The starting design was an antibody Fv lying against a helical face of a DUF4890 domain-containing protein from Chitinophagaceae. Nothing was measured at the bench: every structure and outcome here was computed.

Target: MKKLILLFVLFSIGTTTNAQDFKAMQRSQEKTIKTAYKKKKVTEVEYEKLMREQEVIKQTIEKYEADKNLDPHEKNVIQDKLDRAERRLKRYKTNSERY

Starting design: VH: QVQLVQSGAEVKKPGSSVKVSCKASGGSFSKFANGWVRQAPGQGLEWMGVIYPSYGRTDYPQRFQGRVTITADESTATAYMELRSLRSDDTAVYYCARFGFDPGTGRYKYYWGQGTLVTVSS VL: DIQMTQSPSSLSASVGDRVTITCRASDMIDAFVNWYQHKPGEAPKLLIYSAFFLQTGVPSRFSGSGSGTDFTLTINNLQPEDFATYYCQQDEDNAYSFGGGTKVEIK

Predicted complex (target, then binder):
């Protein structure tokens, strides 16, 4: 019973992951970057680099959604870009650079 | 439209220093970085460093560390690049650039000065 | 400082050709690559920023591709005004290093 319910949930989630989900993740990450800049946790140059990276992520999602369905490779590319951007933000918040 | 006007050509002796100015007009001076690039005769483009006027922060590549100083004066919208201990292979055209990504428009902004020839000879 | 290795150093091409120029970074730079056109007596001109994005006013026959450490500038349907020297530049770190340049000459 539990295994069947879990399998059904995983199957449904896996088949419904879409470009809108990635767009929401990107918007959330962008908001986190803007907050870090407002709180002076990243420098102006770091903020500009982070925001250019966000534009690349947005354009990648838009490019891949052209056929409505993201394939597994496209999802991995988008996820990798989001992960790299998150690591960059963490690096910038903890480096020795100052305002 | 943003315009960058650099100071005029200079002739210098080895061992001296040079200070090139780059005055910006139009747009906001403090929101963009000011970078410096040079090209020696027969050579490629070479990045020399940058200043971020809002915070006064500078960054230099290793080969120029200790020889170059970049400064900015917000009140006159002018950036300066000083290169010390000049050698003959510092003969080059020096360009200033003003650049940054504008998050409001989603566009990258990049503007160049006209270049300043610095000749180093004995 | 991150180094950029650009190839070829020069090439000969005819009007209408497709030209490909490559850059390799000494470390991971994601999409932090800019491409410039430089003609004698003029300031450099930004063509492509963030590896992919065409600067305002640049013809669509220019395109950029790549990620990580390997990047390509492509010029389709080469025009007489495209004979120039082309440079990549990384802006991932604060050294903003240029590649050595590629001179595109008339065959």
């Amino acid at each position: 019973m539990k295994k069947l319910i879990l399998l059904f949930v995983l199957f449904s989630i896996g088949t419904t992951t879409n470009a809108q989900d990635f767009k929401a993740m990107q918007r959330s990450q962008e908001k986190t970057i803007k907050t870090a800049y407002k709180k002076k946790k990243v420098t102006e140059v770091e903020y500009e680099k982070l925001m250019r990276e966000q534009e690349v992520i947005k354009q990648t999602i838009e490019k891949y959604e052209a056929d409505k369905n993201l394939d597994p490779h496209e999802k991995n590319v988008i996820q990798d870009k989001l992960d790299r951007a998150e690591r960059r933000l963490k690096r910038y918040k903890t480096n020795s650079e100052r305002y | 439209q943003v315009q960058l006007v650099q100071s005029g050509a200079e002739v210098k002796k080895p061992g001296s220093s040079v200070k090139v100015s780059c005055k910006a007009s139009g747009g906001s001076f403090s929101k963009f970085a000011n970078g410096w690039v040079r090209q020696a005769p027969g050579q490629g483009l070479e990045w020399m460093g940058v200043i971020y006027p809002s915070y006064g922060r500078t960054d230099y590549p290793q080969r120029f560390q200790g020889r170059v100083t970049i400064t900015a004066d917000e009140s006159t919208a002018t950036a300066y690049m000083e290169l010390r201990s000049l050698r003959s292979d510092d003969t080059a055209v020096y360009y200033c650039a003003r650049f940054g990504f504008d998050p409001g428009t989603g566009r990258y902004k990049y503007y160049w000065g006209q270049g300043t020839l610095v000749t180093v000879s004995s | 400082d991150i180094q950029m290795t650009q190839s070829p150093s020069s090439l000969s091409a005819s009007v209408g050709d497709r030209v490909t120029i490559t850059c390799r970074a000494s470390d991971m730079i994601d999409a932090f690559v800019n491409w410039y056109q430089h003609k004698p007596g003029e300031a450099p001109k930004l063509l492509i920023y963030s590896a992919f994005f065409l600067q305002t006013g640049v013809p669509s026959r220019f395109s950029g591709s790549g990620s990580g450490t390997d990047f390509t500038l492509t010029i389709n349907n080469l025009q007489p005004e495209d004979f120039a020297t082309y440079y990549c530049q990384q802006d991932e770190d604060n050294a903003y290093s240029f590649g050595g340049g590629t001179k595109v000459e008339i065959k």

Numbering runs sequentially along each chain, without an antibody scheme. The heavy loops covered the target from Glu44 to Arg52. The light chain set aromatic rings against the target's Lys49 to Gln59 stretch, and acidic side chains against its Arg52, Arg84, Arg88 and Arg91. This design was the first reference, the running best against which replacements were judged.

## Round 1

Heavy Arg57→Leu came with light Asp30→Gln. Arg57 had grazed target Thr43 and Arg98, while Asp30 had salt-bridged target Arg84 and Arg88, close to the like-charged Glu53. Under these replacements, predicted binding was far worse. Leu57 met target Tyr99, and Gln30 merely rested on Arg84, so losing the charge probably cost more than relieving the repulsion gained.

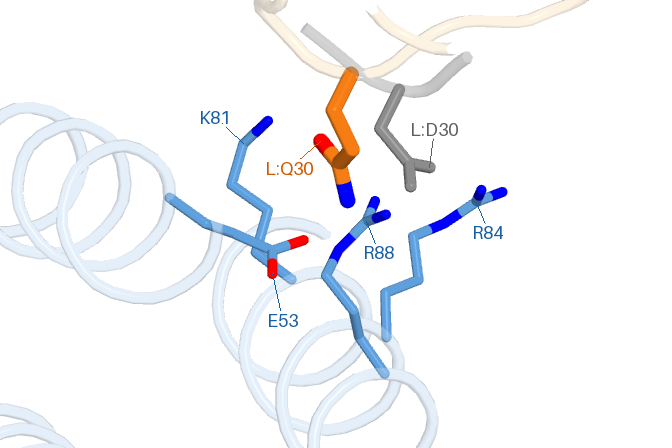
Light Asp30→Gln, old side chain gray and new orange, with target Glu53, Lys81, Arg84 and Arg88 in blue. The close-ups each come from a single predicted structure, whose polar contacts are dashed; the text counts only contacts that most of the models share.

## Round 2

Heavy Phe101→Asp removed a ring from target Met51 and Arg52, and light Glu92→Ser removed an acid paired with target Arg88 and Arg91. With both, the binder was predicted to bind far less tightly. It could not be placed reliably, and either loss might have been responsible.

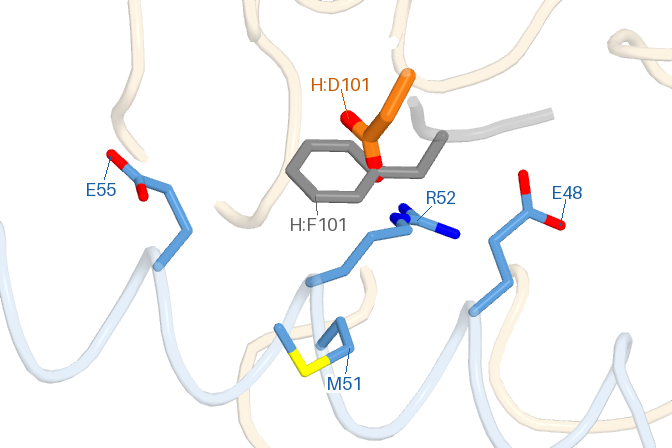
Heavy Phe101→Asp with target Glu48, Met51, Arg52 and Glu55.

## Round 3

Heavy Tyr108→Leu, light Phe52→Leu and light Phe53→Trp changed rings lying, respectively, on target Arg52, on Val56, and across Glu55, Val56 and Gln59. In their presence, modelled binding appeared diminished. The pose shifted and none of the new side chains kept a steady contact, suggesting a poorer fit of shape.

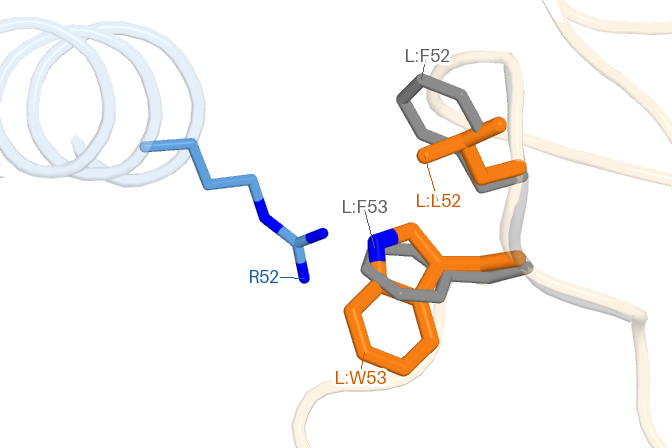
Light Phe53→Trp and Phe52→Leu with target Arg52, the old binder laid onto the new pose.

## Round 4

Heavy Tyr55→Glu and Tyr108→Gln replaced one tyrosine touching target Glu44 and Tyr99 and another touching Arg52. Under this pair, computed binding was better, and the variant became the reference. Heavy Glu55 hydrogen-bonded to the backbone of target Glu44 and Val45, while Gln108 only brushed Arg52. Heavy Phe101 gained a backbone hydrogen bond to target Glu48, and heavy Pro103 reached Met51. The new bonds plausibly helped, though neither replacement was tested alone.

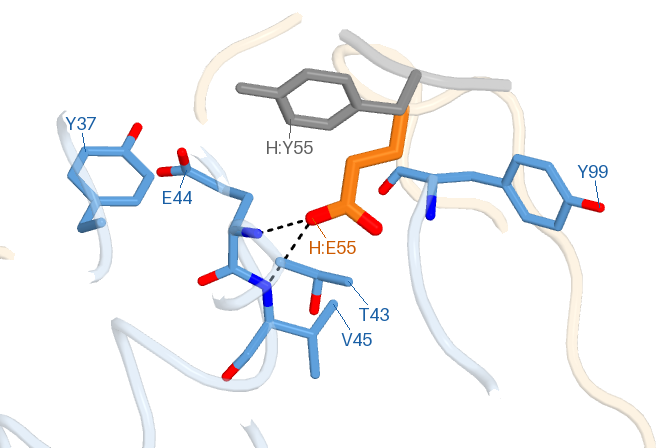
Heavy Tyr55→Glu with target Thr43, Glu44, Val45 and Tyr99.

## Round 5

Heavy Tyr52→Leu, at target Val45, joined light Asp30→Leu, at Arg84 and Arg88, and light Ala31→Met, at Val56. With these, the binder was expected to hold far less tightly. Leu52 kept its contact and Met31 added target Glu53, but Leu30 made no salt bridges, and heavy Glu55 lost its backbone bonds. The extra hydrophobic surface apparently could not replace those polar interactions.

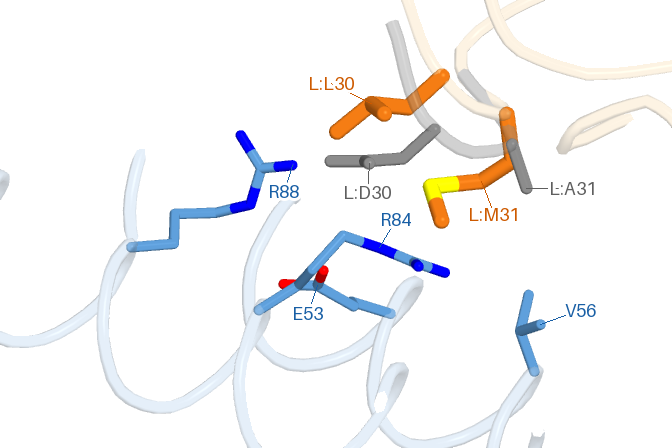
Light Asp30→Leu and Ala31→Met with target Glu53, Val56, Arg84 and Arg88.

## Round 6

Light Asp91→Ser accompanied light Tyr96→Asn. Asp91 had made a salt bridge to target Arg52 and a backbone hydrogen bond to Lys49, which Tyr96 skimmed. In their presence, predicted binding was greatly diminished. No dependable pose emerged, perhaps because Arg52 had lost its countercharge.

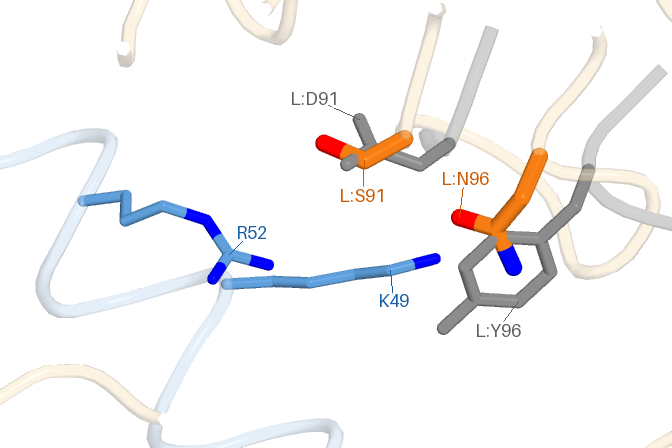
Light Asp91→Ser and Tyr96→Asn with target Lys49 and Arg52.

## Round 7

Light Asp91→Asn changed the partner of target Arg52 again, alongside light Asp93→Glu at the fringe of Lys49. Under these replacements, computed binding was far worse, and the placement was uncertain. Asparagine keeps roughly aspartate's shape, which pointed to the charge, although Glu93 may have contributed.

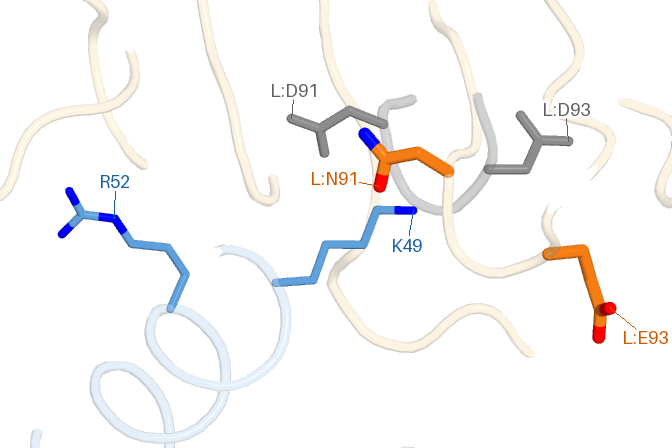
Light Asp91→Asn and Asp93→Glu with target Lys49 and Arg52.

## Round 8

Heavy Tyr52→Phe and Ser54→Tyr came with light Phe53→Leu. The old residues had, in turn, covered target Val45, grazed Glu44, and spanned Glu55, Val56 and Gln59. With all three, the binder was predicted to bind about as tightly, and the reference stood. Phe52 and Leu53 kept those contacts, and Tyr54 settled against target Glu44 and Val45, while heavy Phe101 lost its bond to Glu48. These sites seemed tolerant, unless gains and losses cancelled.

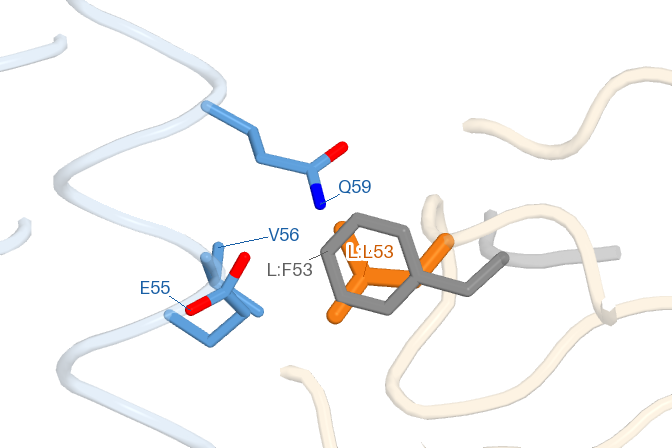
Light Phe53→Leu with target Glu55, Val56 and Gln59.

## Round 9

Heavy Tyr52→His, at target Val45, was combined with heavy Phe101→Glu and light Asp91→Glu. Phe101 had lain among target Glu48, Met51, Arg52 and Glu55, and Asp91 had paired with Arg52. In their presence, modelled binding fell sharply, leaving no trustworthy pose. An acid between the target's glutamates was a likely liability, though the other changes could also have mattered.

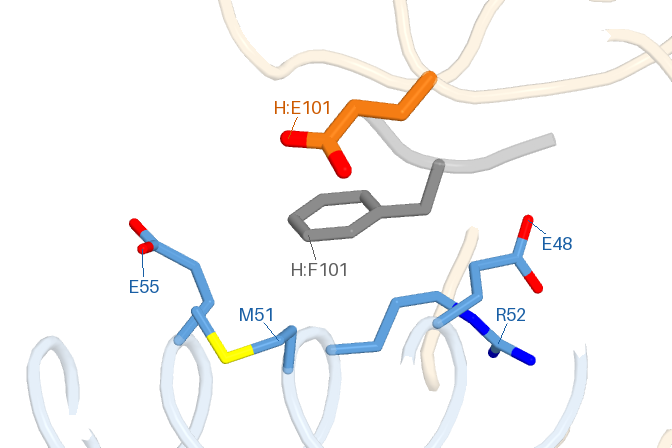
Heavy Phe101→Glu, laid onto the earlier design's pose, with target Glu48, Met51, Arg52 and Glu55.

## Round 10

Heavy Glu55→Asp shortened the residue bonded to the target backbone at Glu44 and Val45. Light Phe32→Arg replaced a ring against target Lys49, Arg52 and Arg88, and light Tyr96→Phe altered a marginal Lys49 contact. Under this set, predicted binding was far worse. The binding geometry was unresolved, but an arginine amid those positive charges would probably be repelled.

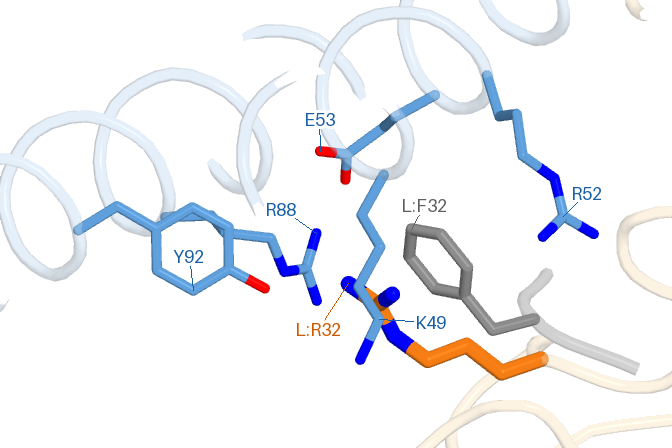
Light Phe32→Arg with target Lys49, Arg52, Glu53, Arg88 and Tyr92.

## Round 11

Heavy Tyr110→Val changed a residue without lasting target contact, and light Phe53→Met changed the ring over target Glu55, Val56 and Gln59. With these, the binder was predicted to bind more tightly, and both entered the reference. Met53 kept the same neighbours, Val110 stayed off the target, and light Phe52 reached Gln59. Heavy Glu55 traded its bond to target Glu44 for one to Thr43, and heavy Phe101 lost its bond to Glu48. Flexible methionine may have fitted better, but the contacts did not clearly explain the gain.

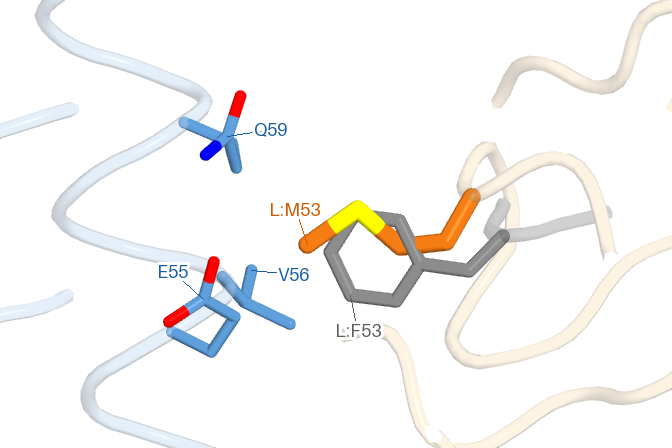
Light Phe53→Met with target Glu55, Val56 and Gln59.

## Round 12

Heavy Tyr52→Leu, on target Val45, returned with heavy Pro103→Val, on Tyr47 and Met51, and light Asp93→Thr, at the edge of Lys49. In their presence, computed binding appeared enhanced, and all three were carried forward. Each kept its predecessor's contacts. Heavy Pro53 now met target Val45 and heavy Phe101 regained its Glu48 bond, while heavy Glu55 lost its hydrogen bonds and heavy Lys31 its salt bridge to Glu44. The heavy loops may simply have seated better. Leu52 now looked an unlikely sole cause of the loss in round 5.

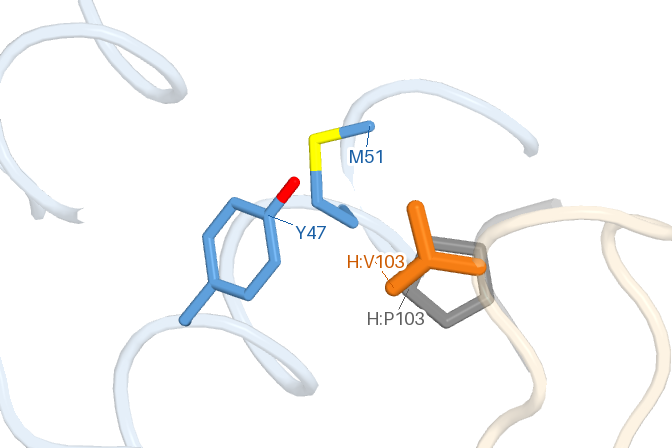
Heavy Pro103→Val with target Tyr47 and Met51.

## Round 13

Heavy Phe101→Leu, on target Glu48, Met51 and Arg52, came with heavy Gly106→Asn, near target Glu55, and light Asp30→Thr, at Arg84 and Arg88. Under these, modelled binding was far worse. Leu101 touched target Tyr47 instead of Arg52, heavy Val103 lost its contacts, Asn106 only skimmed Met51, and Thr30 formed no salt bridges. Both packing and charge pairing probably suffered.

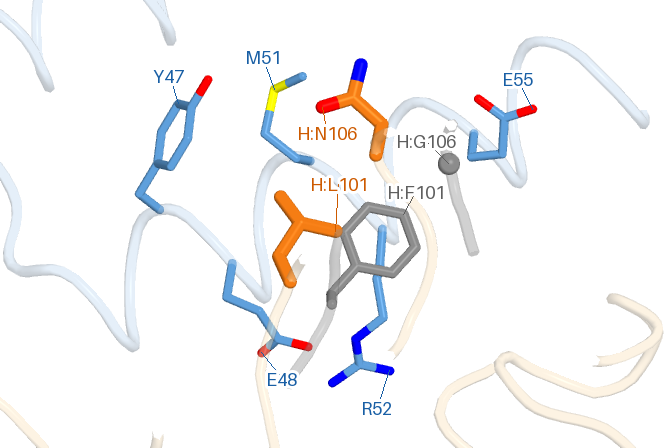
Heavy Phe101→Leu and Gly106→Asn with target Tyr47, Glu48, Met51, Arg52 and Glu55.

## Round 14

Heavy Ser54→His changed a residue grazing target Glu44, and light Asp30→Gln again removed the acid facing Arg84 and Arg88. With this pair, the binder was expected to bind far less tightly. His54 found no stable partner, Gln30 hydrogen-bonded to target Arg84, and light Asn94 lost its bond to Lys49. A neutral hydrogen bond seemed a poor substitute for the salt bridges.

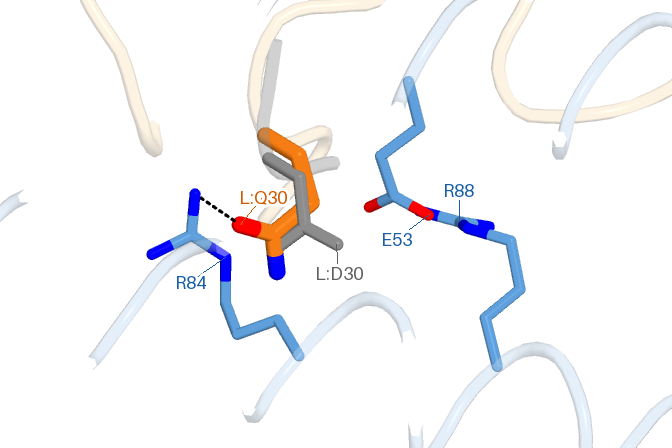
Light Asp30→Gln with target Glu53, Arg84 and Arg88.

## Round 15

Heavy Phe101→Leu, over target Glu48, Met51 and Arg52, was tried with heavy Gln108→Pro, just reaching Arg52, and light Glu92→Asp, at Arg88 and Arg91. In their presence, predicted binding was diminished. Leu101 lay on target Tyr47 and Glu48, Pro108 leaned on Arg52, and heavy Val103 again lost contact. Asp92 held Arg88 but not Arg91, suggesting that reach mattered as well as charge.

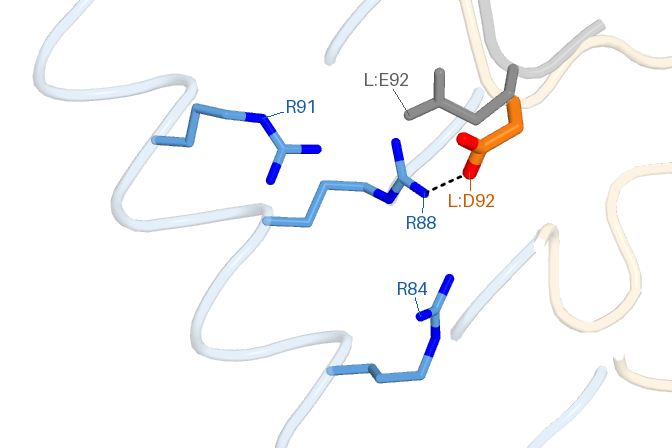
Light Glu92→Asp with target Arg84, Arg88 and Arg91.

## Round 16

Heavy Phe101→Met changed the same ring, together with light Ser50→Arg, which had brushed target Arg52 and Val56, and light Phe52→Leu, which had covered Val56 and Gln59. Under these replacements, computed binding was far worse. Met101 retained the ring's contacts and Arg50 salt-bridged target Glu55, but Leu52 left Val56. Light Asp30 and Phe32 both lost target Arg88, so the bulky arginine may have nudged the light chain out of register.

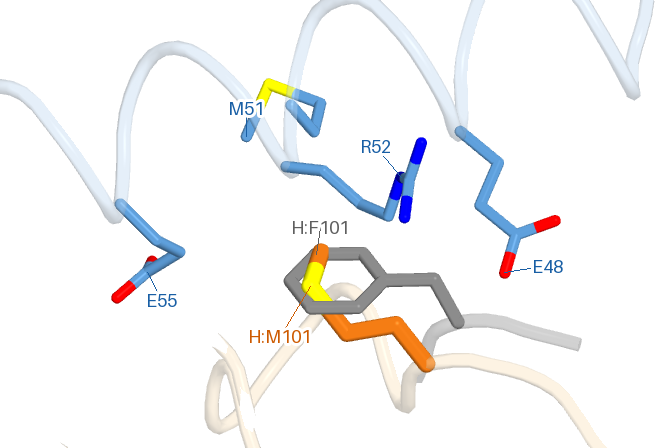
Heavy Phe101→Met with target Glu48, Met51, Arg52 and Glu55.

## The resulting design

The best design was that of round 12, predicted to bind far better than the start, with a confidently modelled interface. It carried heavy Tyr52→Leu, Tyr55→Glu, Pro103→Val, Tyr108→Gln and Tyr110→Val, plus light Phe53→Met and Asp93→Thr.

Final design: VH: QVQLVQSGAEVKKPGSSVKVSCKASGGSFSKFANGWVRQAPGQGLEWMGVILPSEGRTDYPQRFQGRVTITADESTATAYMELRSLRSDDTAVYYCARFGFDVGTGRQKVYWGQGTLVTVSS VL: DIQMTQSPSSLSASVGDRVTITCRASDMIDAFVNWYQHKPGEAPKLLIYSAFMLQTGVPSRFSGSGSGTDFTLTINNLQPEDFATYYCQQDETNAYSFGGGTKVEIK

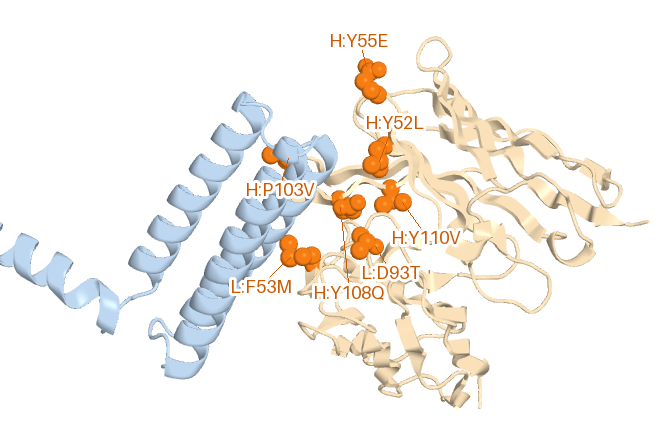
The final complex, target pale blue and binder pale orange, with side chains that differ from the start as orange spheres.

Because replacements always came in groups, each position's role was an inference. The predictions favored acids opposite the target's arginines: light Asp30 for Arg84 and Arg88, light Asp91 for Arg52, and the longer light Glu92 for Arg88 and Arg91. They also favored phenylalanine at heavy 101 over target Glu48, Met51 and Arg52, at light 32 among Lys49, Arg52 and Arg88, and at light 52 on Val56.

There was more freedom around these, where moderate hydrophobic side chains suited the target: heavy Leu52 on Val45, heavy Val103 on Tyr47 and Met51, and light Met53 on Glu55 and Gln59. The predictions went against designs that neutralized or resized those light-chain acids, put charge or an aliphatic chain in place of those rings, or brought in bulk as light Arg50 or Trp53.